How does a small protein hold on to a surface where greasy side chains lie right beside charged ones? Covering leucine and valine frees water, but covering arginine or aspartate strips away water that the charge would rather keep. That is the problem at this site on a glycosyltransferase family 2 protein from Microbacteriaceae. Structures and effects on binding all come from computer prediction, and none is measured.

The target: MQPRVTAILVAHEGAQFLDRTLQALAAQTRRPDQVVAVDLGSRDGSAALLAAADPTRMVQAPARMTFGQAVDQAVRVIPAPEGDHELLWLLSADNAPAPDALERLLAAIEASPSVAVAGPKLMEWDHPGYIHELGTTLTTLGAAVPVVDVELDQAQYDDMSDVLGVAAGGMLVRHRLWDELGGFDEALPVIDDALDLCVRARLAGHRVVVVPAARVASAGDAAPGKA

The starting binder, 82 residues long: HRPQVTLAQVIARSRQEAAKAKAAGKTDDYELLSRRLAYFERKKAEGYTGIKGLAKAIMADPSLSGDQKRKLLYFTAWVDAQ

The binder's fourth helix lies against the target's Val199 and Leu203, in a helical stretch that also carries Asp196 and Arg202, and reaches a loop at Thr140. Every residue discussed with a number above 82 belongs to the target, and all mutations are in the binder. Each trial is made on the best design so far, the working design, and compared with it.

## Trial 1: A8S/Q68F

The binder's Ala8, in helix 1, and Gln68, in helix 4, have no steady contact with the target. Does A8S/Q68F strengthen binding?

Prediction: yes, it strengthens binding, and both mutations are carried forward. Neither Ser8 nor Phe68 makes steady contact either, so the contacts do not explain the gain, and we cannot say which mutation earns it.

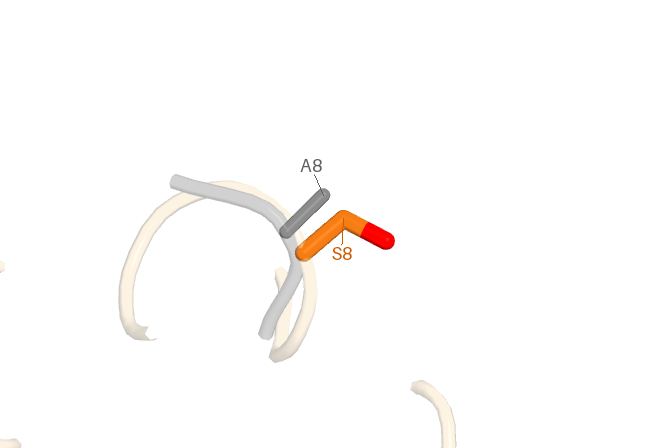
The site of A8S, with the old side chain gray and the new one orange; target residues, blue in the close-ups, are too distant to appear here. In every panel, a dashed line is a polar contact in that particular model; some don't hold up in repeat predictions, and the text doesn't count them.

## Trial 2: I51E

Ile51, in binder helix 3, only grazes the target's Leu203. Does I51E bring about stronger binding than that of the working design?

Prediction: no, binding weakens, and Ile51 stays. Glu51 rests against Leu203, but the binder's Gln4 loses its hydrogen bond to the Arg202 backbone, and Lys52 leaves the target's Ala204. A carboxylate is a poor neighbor for leucine and may unsettle this edge of the interface.

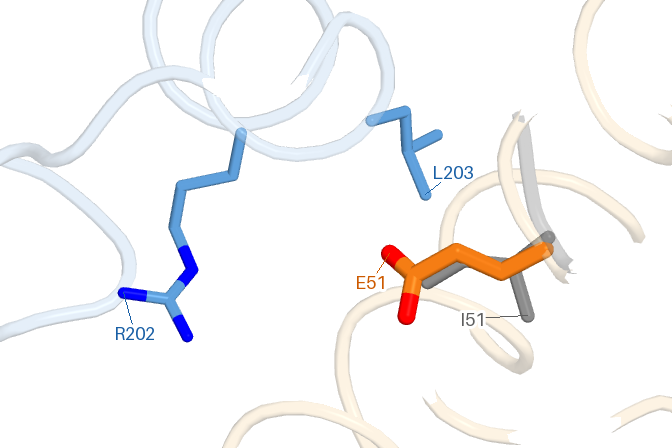
I51E beside the target's Arg202 and Leu203.

## Trial 3: E17K/A55V

Glu17, in binder helix 1, lies against the target's Thr140, and Ala55, in helix 3, against Leu203. How does E17K/A55V stack up against the working design?

Prediction: far behind it. Both new residues keep those partners, but the binder's His1 parts from Arg207 and Lys52 from Ala204. The bulkier valine may push helix 3 away, or the reversed charge may be unwelcome; this pair cannot tell us which. Neither is kept.

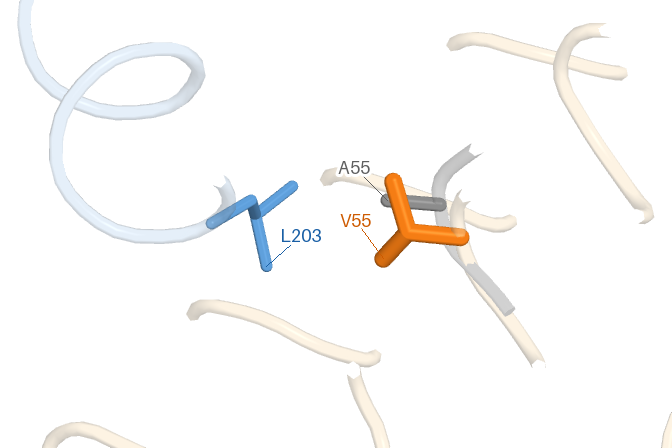
A55V with the target's Leu203.

## Trial 4: D67Y

Asp67, in binder helix 4, has no steady partner on the target. Gain, loss or no change from D67Y?

Prediction: gain, and Tyr67 joins the working design. It makes no steady contact itself, but farther along the helix Phe75 now meets the target's Thr140. The effect seems indirect, perhaps a small change in how the helix sits.

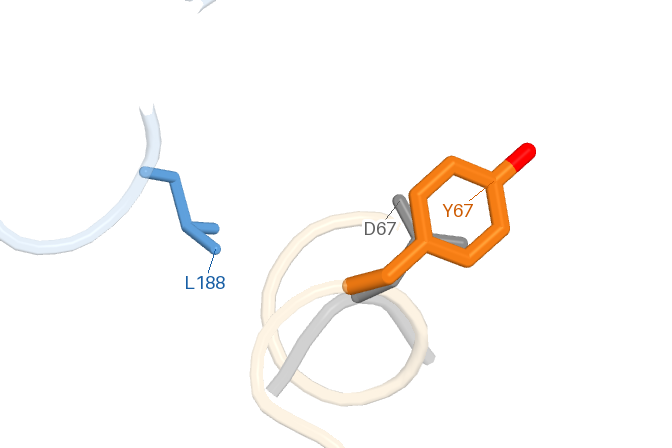
D67Y with the target's Leu188.

## Trial 5: E17T/A77F

The binder's Glu17 touches Thr140, while Ala77, in helix 4, nestles against the target's Val199 and Leu203. Does E17T/A77F strengthen binding?

Prediction: no, binding gets much weaker, and the pair is dropped. The binder cannot be placed on the target with confidence, so there are no new contacts to trust. A phenyl ring may not fit where a methyl group sat, though E17T could share the blame.

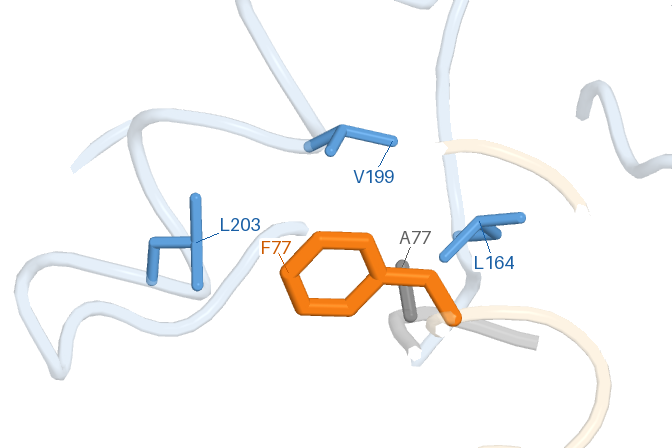
A77F with the target's Leu164, Val199 and Leu203.

## Trial 6: S14A

Ser14, in binder helix 1, makes no steady contact with the target. Does S14A bring about stronger binding than that of the working design?

Prediction: no; binding roughly matches, and Ser14 stays. Ala14 also has no steady partner. The binder's Phe75 loses touch with Thr140 at no evident cost, which cautions us against crediting that contact with the gain from D67Y.

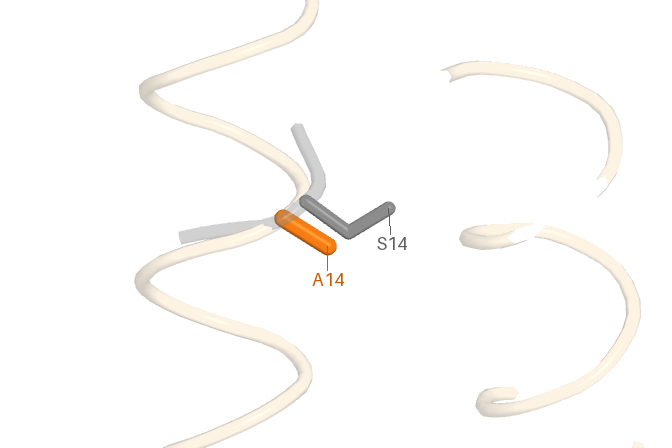
S14A, with no target residue near enough to draw.

## Trial 7: L73V/D80N

In binder helix 4, Leu73 presses on the target's Leu203, and Asp80 forms a salt bridge with Arg202. How does L73V/D80N stack up against the working design?

Prediction: far behind it, so both are discarded. The shorter Val73 only brushes Val199 and Leu203, and the neutral Asn80 has no steady partner. The binder's Thr76 also leaves Leu203, and Met59 leaves Arg200. Hydrophobic packing and a charge pair go together, and either loss could matter.

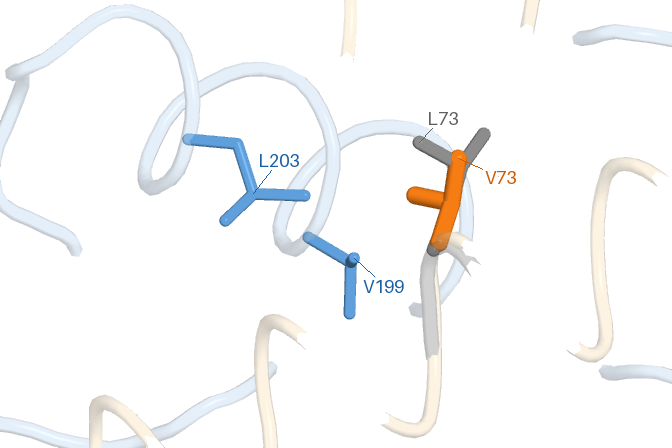
L73V with the target's Val199 and Leu203.

## Trial 8: W78L

Trp78, in binder helix 4, spans the target's Leu138 and Thr140. Gain, loss or no change from W78L?

Prediction: essentially no change, and Trp78 stays. Leu78 holds Thr140 but not Leu138, and the binder's Tyr74 slips off Gly142. A smaller hydrophobic side chain apparently covers enough of this surface.

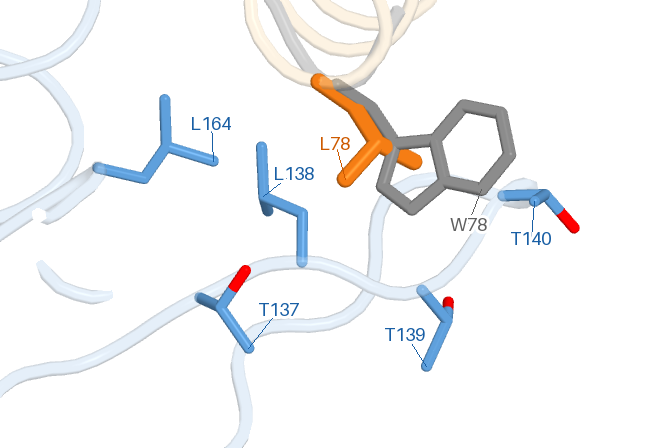
W78L with the target's Leu138, Thr140 and neighboring residues.

## Trial 9: R70V

Arg70, in binder helix 4, lies along the target's Leu188. Does R70V strengthen binding?

Prediction: no, binding stays about the same, and Arg70 is retained. Val70 still meets Leu188, joined by the binder's Met59 and Lys69, while Met59 leaves Arg200 and Tyr74 leaves Gly142. Arginine probably contributes through its hydrocarbon stem, a job that valine can do without a charge.

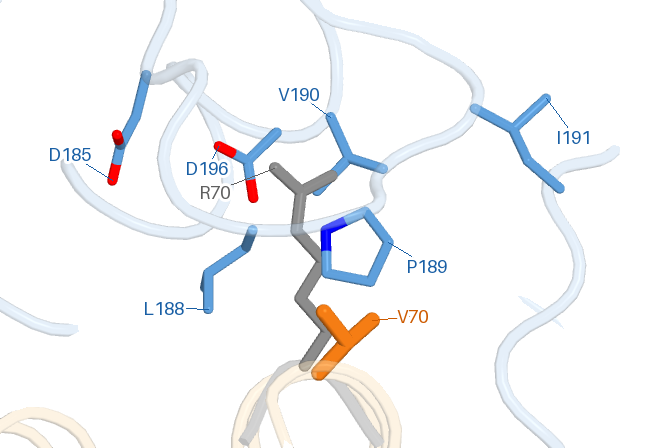
R70V with target residues including Leu188, Ile191 and Asp196.

## Trial 10: R70Y

Take the binder's Arg70 again, resting on the target's Leu188. Does R70Y bring about stronger binding than that of the working design?

Prediction: no, binding weakens sharply, and the mutation is dropped. Yet Tyr70 touches Leu188 and Pro189 and hydrogen-bonds to Asp185, and the binder's Tyr74 gains Val190, although Met59 leaves Arg200. These contacts do not explain the loss. Perhaps a broad, rigid ring shifts the helix where flexible arginine and compact valine do not.

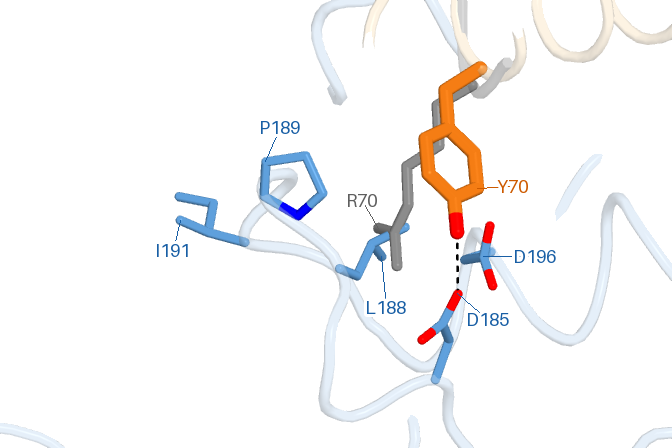
R70Y with target residues including Asp185, Leu188 and Pro189.

## Trial 11: F75L

Phe75, in binder helix 4, sits against the target's Thr140. How does F75L stack up against the working design?

Prediction: roughly level, so Phe75 remains. Leu75 hardly reaches Thr140, the binder's Leu33 leaves Leu141, Met59 leaves Arg200, and Arg70 comes near the like charge of Arg200. That all this costs so little suggests these contacts are peripheral.

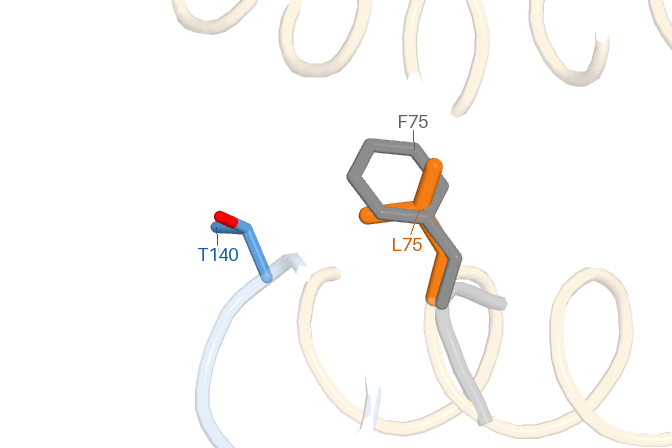
F75L with the target's Thr140.

## Trial 12: A77S

The methyl group of the binder's Ala77 lies against the target's Val199 and Leu203. Gain, loss or no change from A77S?

Prediction: a large loss, and Ala77 stays. Ser77 touches the same residues, so the likely cause is chemical. Its hydroxyl must give up water beside hydrocarbons that offer no hydrogen bond in return, and serine also favors a helix less than alanine does.

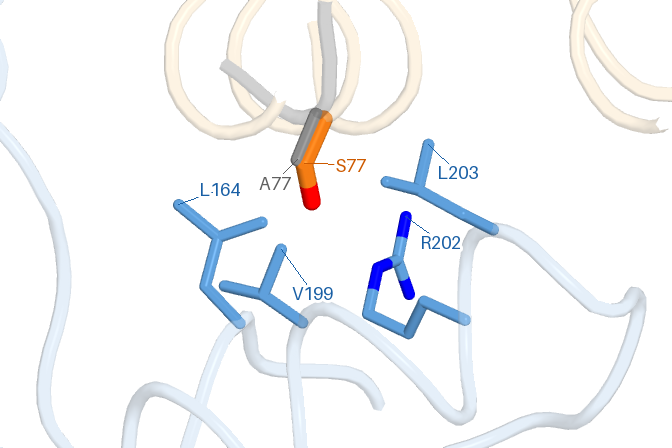
A77S with the target's Leu164, Val199, Arg202 and Leu203.

## Trial 13: E17H

The binder's Glu17 rests on Thr140, in the target's loop. Does E17H strengthen binding?

Prediction: no, binding gets weaker, and Glu17 stays. His17 keeps the Thr140 contact, while the binder's Met59 leaves Arg200, which hardly explains the result. Glutamate's charge or shape may suit this spot. The earlier lysine and threonine variants agree, but each carried a second mutation.

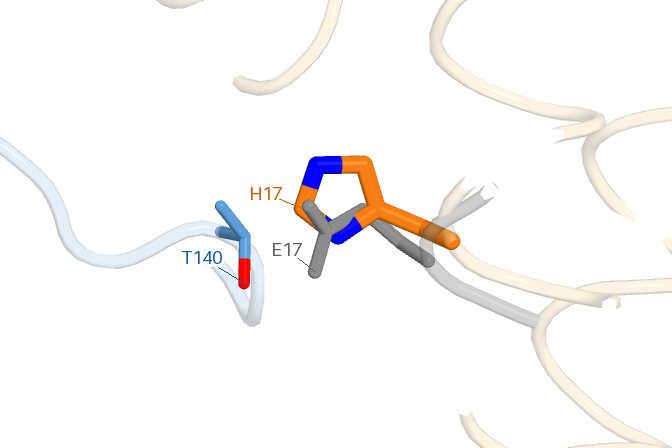
E17H with the target's Thr140.

## Trial 14: D80N

The binder's Asp80 pairs its negative charge with the target's Arg202. Does D80N alone bring about stronger binding than that of the working design?

Prediction: no, binding weakens, and Asp80 is kept. Asn80 has nearly the same shape but only skims Arg202, which points to the value of the charge. The loss is smaller than with L73V/D80N, so shortening Leu73 probably did harm of its own.

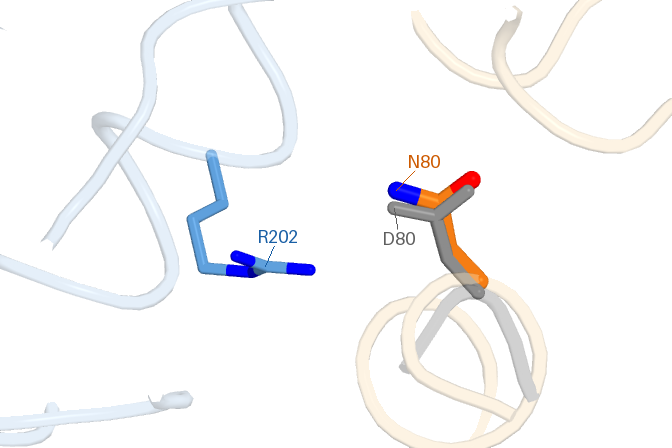
D80N with the target's Arg202.

## Trial 15: R36M/E41L

In binder helix 2, Arg36 hydrogen-bonds to the backbone of the target's Thr140, and Glu41 has no steady target contact. How does R36M/E41L stack up against the working design?

Prediction: ahead of it, and both mutations are carried forward. Met36 gives up the hydrogen bond and lightly touches Leu141; Leu41 finds no steady partner. A nonpolar neighbor may suit Leu141, or the binder's own helices may settle better. The contacts say little, and neither mutation can be credited alone.

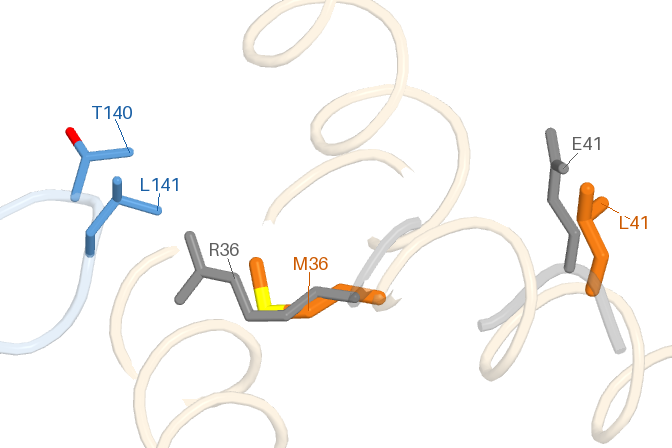
R36M/E41L with the target's Thr140 and Leu141.

## Trial 16: Q4I/A77I

Gln4, in the binder's opening loop, hydrogen-bonds to the target's Arg202 backbone, and Ala77 sits against Val199 and Leu203. Gain, loss or no change from Q4I/A77I?

Prediction: a large loss, and neither is kept. Ile4 has no steady contact. Ile77 keeps Val199 and Leu203 and adds Arg202, but the binder's His1, Lys52 and Met59 lose Arg207, Ala204 and Arg200, respectively. Isoleucine may wedge the surfaces apart, though the missing hydrogen bond could also be responsible.

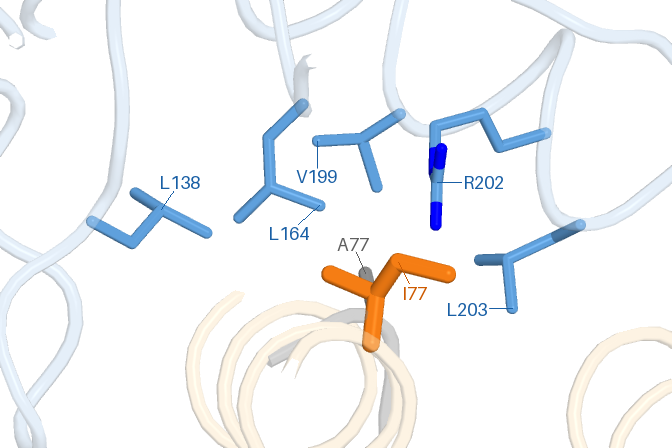
A77I with target residues including Val199, Arg202 and Leu203.

## What the target wants

The best design comes from trial 15 and carries A8S/R36M/E41L/D67Y/Q68F. Its modelled interface is confident, and it is predicted to bind far better than the starting binder.

Its sequence: HRPQVTLSQVIARSRQEAAKAKAAGKTDDYELLSRMLAYFLRKKAEGYTGIKGLAKAIMADPSLSGYFKRKLLYFTAWVDAQ

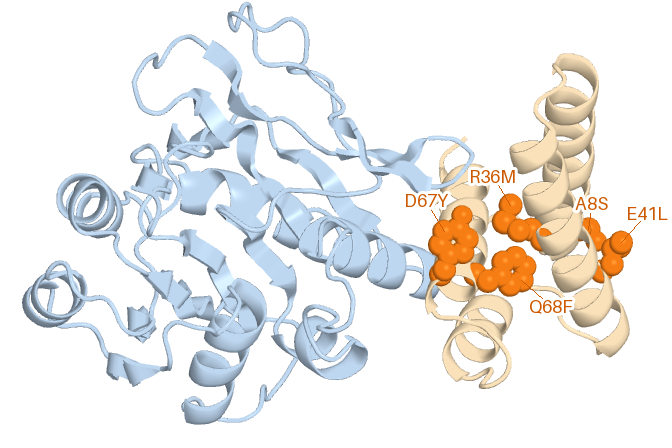
The final complex, with the target pale blue, the binder pale orange and the side chains that differ from the start as orange spheres.

The predictions favor keeping the central contacts of binder helix 4 and exploring around them, since none of the retained mutations makes a firm target contact. Against the target's Val199 and Leu203, they favor a small, nonpolar alanine at binder position 77 and probably the reach of leucine at 73. They favor a negative charge at 80, facing Arg202, and glutamate at 17, beside Thr140. The binder's Tyr74 lies against Leu138 and Val199 and hydrogen-bonds to Asp196, though no trial tests its importance.

There is more freedom at binder positions 75 and 78, which accept leucine, and at 70, where arginine or valine can cover Leu188. The predictions argue against tyrosine at 70, glutamate at 51, a neutral amide at 80 and a hydroxyl at 77. Less certainly, because those mutations came in pairs, they also discourage extra bulk at 55 or 77, where the binder closes over the target's Leu203.